Side-chain edits in a minibinder for a dioxygenase ferredoxin reductase component

The target is a dioxygenase ferredoxin reductase component from Pseudomonadota, possibly one domain of it.

Target sequence: MTWHTLCGSDELPVGEMKSFIVDKHKIVLYHLSDGFFATQASCTHTFAPLARGKQLEDCKVQCPLHRARFDIRTGAVLDWANFPPGIQLLNVVRGEKALQTYKVSVKSGQVRVSVPEA

Starting binder sequence: DSLSISIKTVKKIADKNGGSSLRFKIARILIYVAKYDYDFYKKYKDDDDSVEDDLNDAKALVETAIKLINQ

In silico complex, binder last:
């Protein structure tokens, strides 16, 4: 595990998210009311880019493709893929899977993430 | 393009036969989801390389639908 600087803490407003590539790890950084958090960038259902989705209720990210919803702080599945109608056929072979989360630290006005070494 | 043509063709065949057997009903659903995933890919293909996986999923759904209608 190694720490990498992503951005200044002022560069991402509360309620926003931004994707980064860190040592070949694709991640999304979220600025929630209680701090910064990070998850894997791809939805665990069909790998759609979570940064293209929506942050909801200061706690959730919704996948832009099949509308799976995850807790940003824990990665836990809150609602599995439910769109479009018929997606349930794919859910037989693509069961619920939590997002990988990463530790985030703010030091001297810089947001840092801890990822496995390449 | 070739995937759009395949989606339209399979949809037409599946819609025409959709009341007759389970395989055509399943093929209709698969092709509907394939078109949805492909439209998402087309929207972001120039902006985000991760959507290539969604294209591959759409192709696999079309292939499965073709197999079902050709049984």

Nothing here is measured in a lab: every structure and every outcome is a computed prediction.

1. What is the net effect of V33T on the starting design's binding? Prediction: a net loss. Binder Val33, in helix 2, rests against target Gly86, whereas the threonine variant has no reliable modelled pose. The two side chains are similar in size, so the likely problem is a hydroxyl in a nonpolar contact. The start remains the running best.

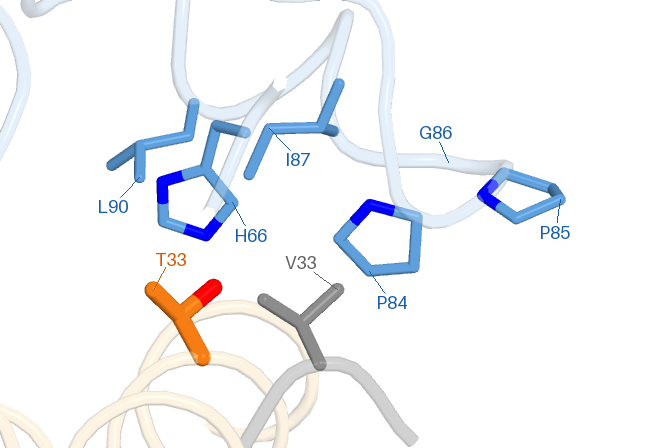
V33T near target Pro84, Gly86 and Ile87, with the old side chain gray, the new one orange and target residues blue. Throughout, dashed lines are the polar contacts of just the one model drawn; the text goes by what most predictions agree on, which may be fewer bonds.

2. Does binding go down after S50M? Prediction: yes, it goes down. Ser50, in the binder's loop, only grazes target Phe47 and Pro49, yet with methionine the complex cannot be placed confidently. A long nonpolar side chain may fit poorly here. The edit is dropped.

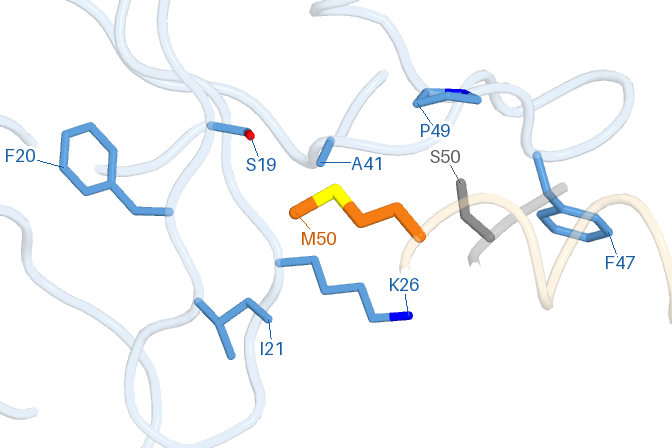
S50M with target Lys26, Phe47 and Pro49.

3. Does D47H+D49Q make the binder less sticky? Prediction: no, about equally sticky. Binder loop residues Asp47 and Asp49 only brush target Arg52 and Lys26, respectively. His47 keeps its faint contact and Gln49 has no lasting one, suggesting that these charges contribute little in this design. Neither edit is kept.

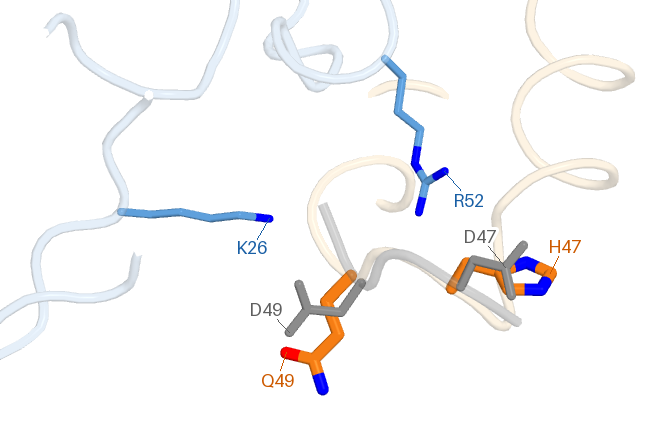
D47H+D49Q with target Lys26 and Arg52.

4. Does D48G+K59A give the target a stronger partner than the running best? Prediction: no, a roughly equivalent one. The binder loses Asp48's contact with target Pro49 and salt bridge to target Arg52, along with Val33's contact with target Gly86. The loop may compensate: its Asp47 and Asp49 pair with Arg52, and its Ser50 hydrogen-bonds to target Lys26. Binder position 59, in helix 3, has no steady contact either way. Both edits are left behind.

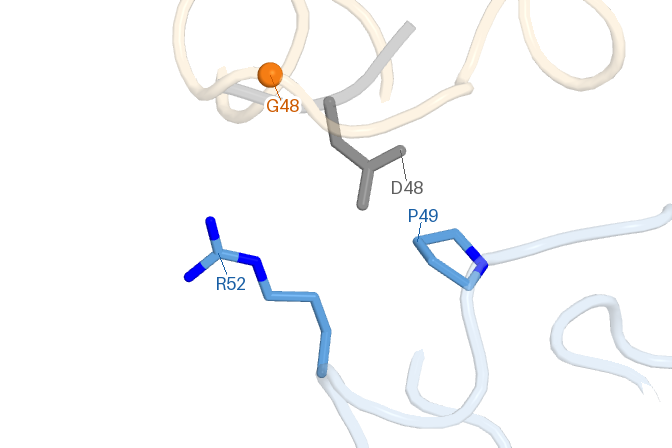
D48G with target Pro49 and Arg52.

5. Is binding increased, decreased or unchanged by D47W? Prediction: essentially unchanged. Binder Trp47 makes a backbone hydrogen bond to target Arg52, while binder Phe40 slips off target Ala48. The large ring appears to find no useful packing, and Asp47 stays.

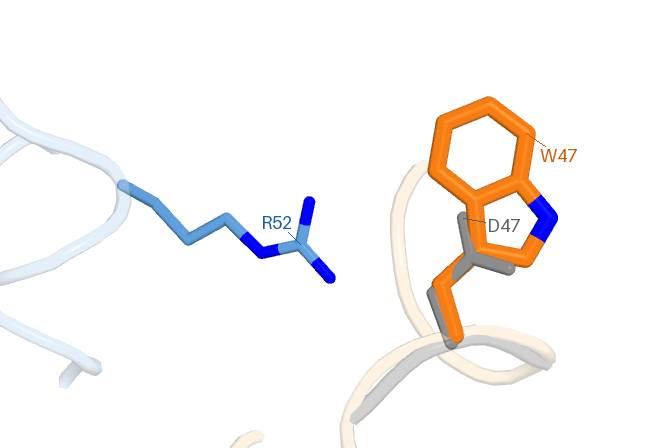
D47W with target Arg52.

6. Does Y44Q retain, exceed or fall short of the running best's binding? Prediction: it falls short. Binder Tyr44, in helix 2, lies against target Arg52, and glutamine leaves the pose uncertain. A polar amide may offer too little nonpolar surface to the arginine's long side chain. Tyr44 stays.

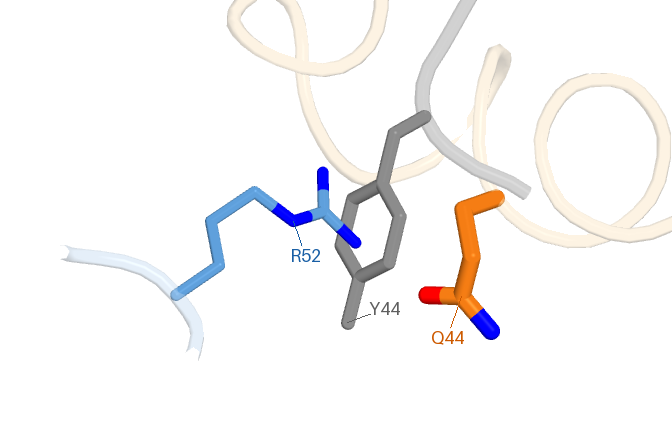
Y44Q with target Arg52.

7. What is the net effect of D53G on binding? Prediction: a net gain. Binder Asp53, in helix 3, presses on target Phe47, which glycine hardly reaches. Binder Ser50 and Asp54 now hydrogen-bond to the Phe47 backbone, and Asp54 also to target Thr46. Removing a charged side chain from beside the ring plausibly lets its neighbours settle closer. This becomes the running best.

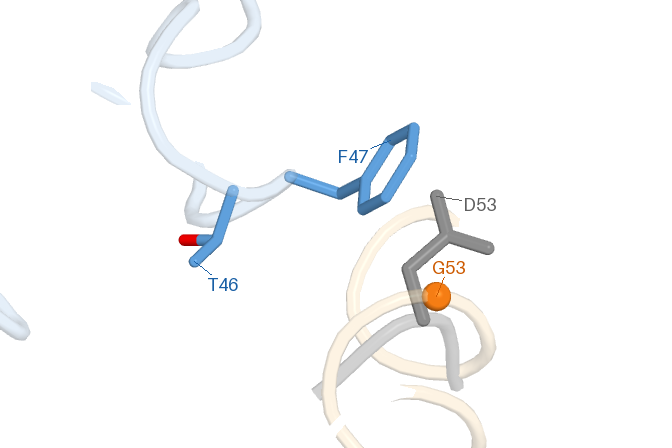
D53G with target Thr46 and Phe47.

8. After S50D, does binding go down? Prediction: yes, it does. Binder position 50 trades its hydrogen bond to the target Phe47 backbone for a salt bridge to target Lys26. Binder Asp49 leaves Lys26 and replaces binder Asp48 at target Pro49 and Arg52. The rearrangement apparently does not repay what is lost, and the edit is set aside.

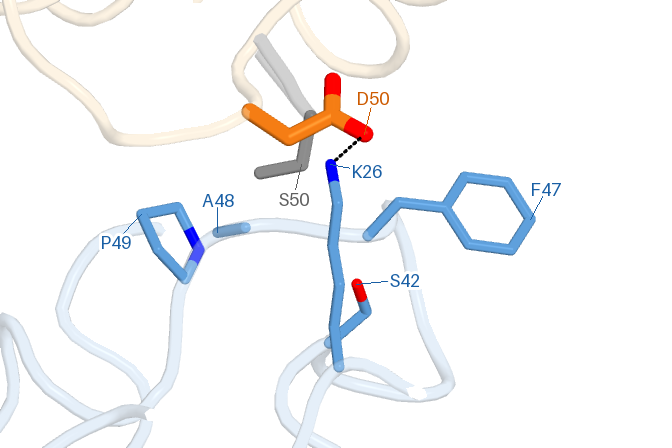
S50D with target Lys26, Phe47 and Pro49.

9. Is the binder less sticky with D54I? Prediction: no, it is stickier. Binder position 54, in helix 3, gives up its hydrogen bonds to target Thr46 and Phe47, and isoleucine nestles against target Ala48 and Leu65. Among other shifts, binder Asp37 gains contact with Leu65 and binder Phe40 leaves Ala48. A compact hydrocarbon probably suits this patch better than a charge that must shed water. D54I joins D53G in the running best.

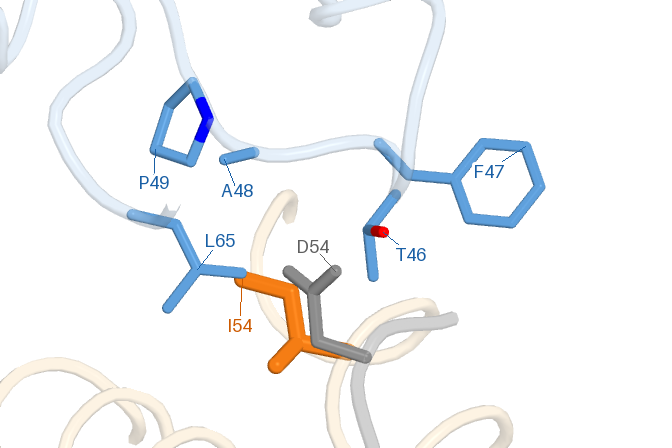
D54I with target Thr46, Phe47, Ala48 and Leu65.

10. Does I54Y give the target a stronger partner? Prediction: no, a far weaker one. Binder Ile54 fits against target Ala48 and Leu65, but tyrosine yields no dependable pose. The space may be too small for a ring tipped with a hydroxyl. Ile54 stays.

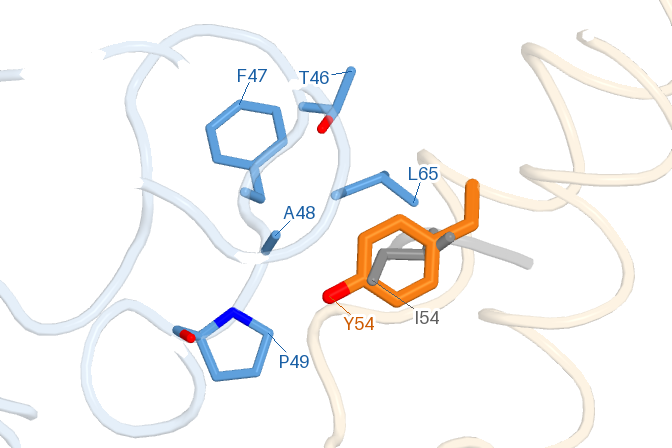
I54Y with target Phe47, Ala48 and Leu65.

11. Does Y44I leave binding increased, decreased or unchanged? Prediction: about unchanged. Binder Ile44 keeps the contact with target Arg52 and also reaches target Pro49. Together with step 6, this suggests that nonpolar surface matters here more than an aromatic ring. The running best keeps Tyr44.

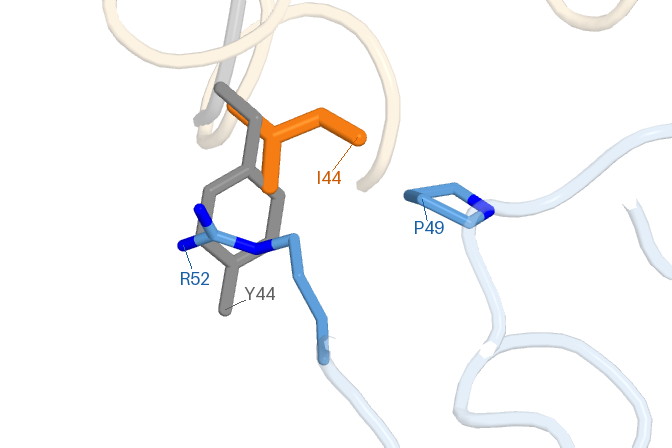
Y44I with target Pro49 and Arg52.

12. Does Y32M retain, exceed or fall short of the running best's binding? Prediction: it retains it. Binder Tyr32, in helix 2, leans on target Pro84 and Pro85, while methionine makes no persistent contact. That packing therefore seems dispensable, though the edit is not carried forward.

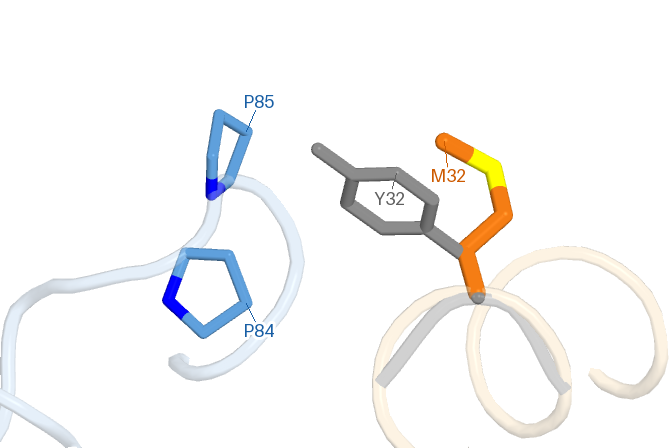
Y32M with target Pro84 and Pro85.

13. What net effect does D37Y+Y44W have on binding? Prediction: a large net loss. In helix 2, binder Asp37 touches target Leu65 and hydrogen-bonds to target His66, while binder Tyr44 meets target Arg52. With both enlarged, no trustworthy pose emerges. Crowding or a lost hydrogen bond could be responsible, but the two edits cannot be judged separately. Both are dropped.

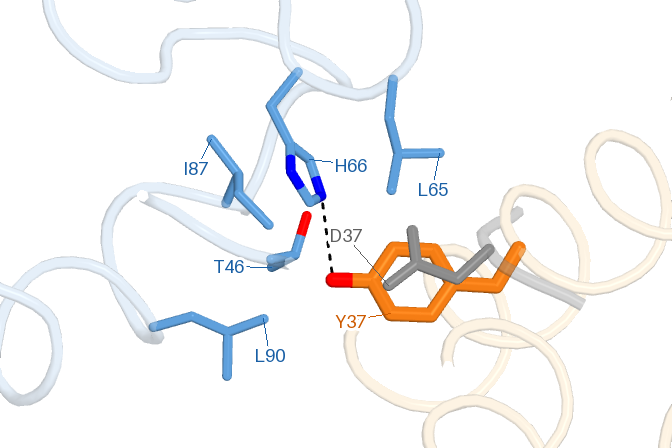
D37Y with target Leu65, His66 and Ile87.

14. Does binding go down with I26Y? Prediction: no, it stays about level. Binder Ile26, in helix 2, skims target Leu89, and tyrosine makes fuller contact. The contacts do not explain why this brings no benefit. Ile26 stays.

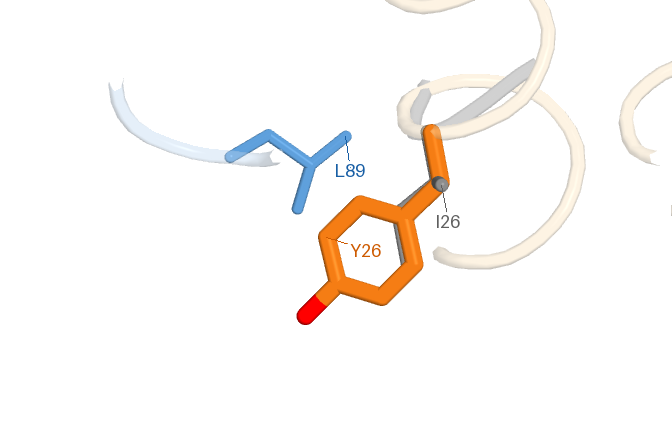
I26Y with target Leu89.

15. Does D37L make the binder less sticky? Prediction: yes, far less sticky. Leucine cannot reproduce binder Asp37's hydrogen bond to target His66, and the modelled complex becomes unreliable. This single edit suggests that the position needs a small polar acceptor, which also fits step 13. Asp37 stays.

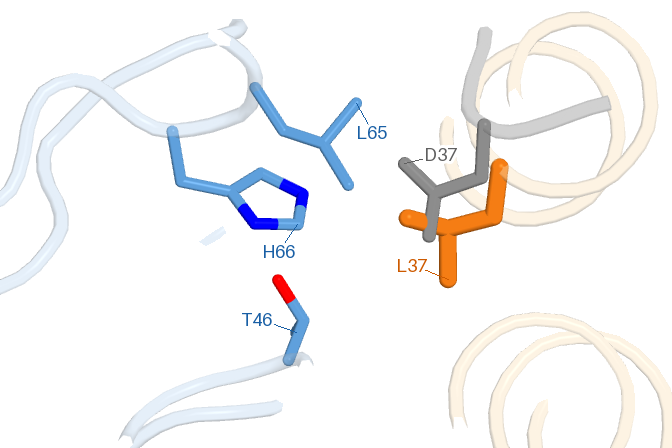
D37L with target Thr46, Leu65 and His66.

16. Does S50D+D57M give the target a stronger partner? Prediction: yes, a far stronger one. In helix 3, binder Met57 gives up aspartate's salt bridge to target Arg94 and lies along target Thr46, Leu90 and Arg94, while binder Leu61 leaves Leu90. Binder Asp50 pairs with target Lys26, and binder Asp47 and Asp49 engage target Arg52 as binder Asp48 lets go. Since S50D alone loses in step 8, methionine's nonpolar reach is a tempting explanation. However, the binder now also carries Ile54, and D57M is not tested alone, so credit belongs to the pair. Both enter the running best.

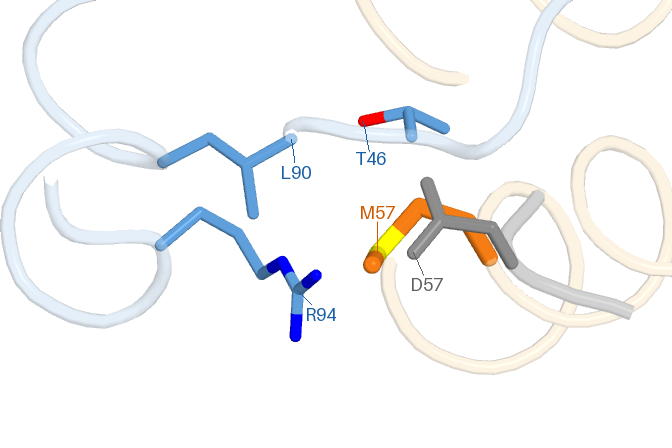
D57M with target Thr46, Leu90 and Arg94.

17. Is binding increased, decreased or unchanged by Y36E? Prediction: greatly decreased. Binder Tyr36, in helix 2, sits among target Leu65, His66, Phe83 and Pro84 and hydrogen-bonds to the Leu65 backbone. Glutamate keeps only the Phe83 and Pro84 contacts, and binder Leu30 loses target Leu89. A charged, shorter side chain probably cannot fill this largely nonpolar site. Tyr36 stays.

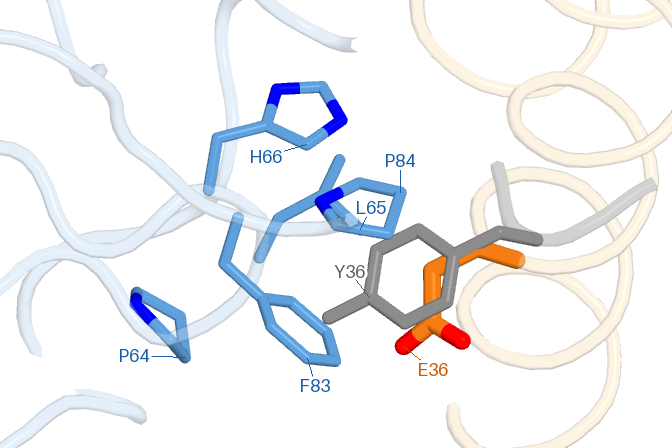
Y36E with target Leu65, His66, Phe83 and Pro84.

The overall best is the design from step 16, which carries S50D+D53G+D54I+D57M and is predicted to bind far better than the start.

Final sequence: DSLSISIKTVKKIADKNGGSSLRFKIARILIYVAKYDYDFYKKYKDDDDDVEGILNMAKALVETAIKLINQ

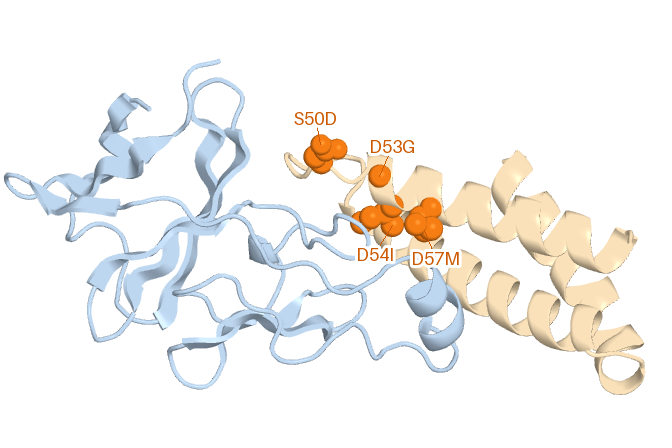
The final complex, with the target pale blue, the binder pale orange and the side chains that differ from the start as orange spheres.

The predictions favor a binder whose helix 2 holds the target's Leu65 and His66 with a tyrosine at 36 and a small hydrogen-bond acceptor, aspartate, at 37. They also favor nonpolar valine at binder position 33 and either tyrosine or isoleucine at 44. Binder Ile29, Leu30, Phe40 and Val51 add modelled packing but are untested. In helix 3, the preferred combination is glycine at 53, a compact hydrophobic side chain at 54, and methionine at 57, the last accompanied by Asp50 in an acidic loop facing target Lys26 and Arg52.

Binder positions 26, 32, 47, 48, 49 and 59 tolerate the edits tried, with no predicted gain. The predictions argue against threonine at 33, glutamate at 36, leucine at 37, glutamine at 44, methionine at 50 and a bulky ring at 54, and against assuming that Asp50 helps on its own.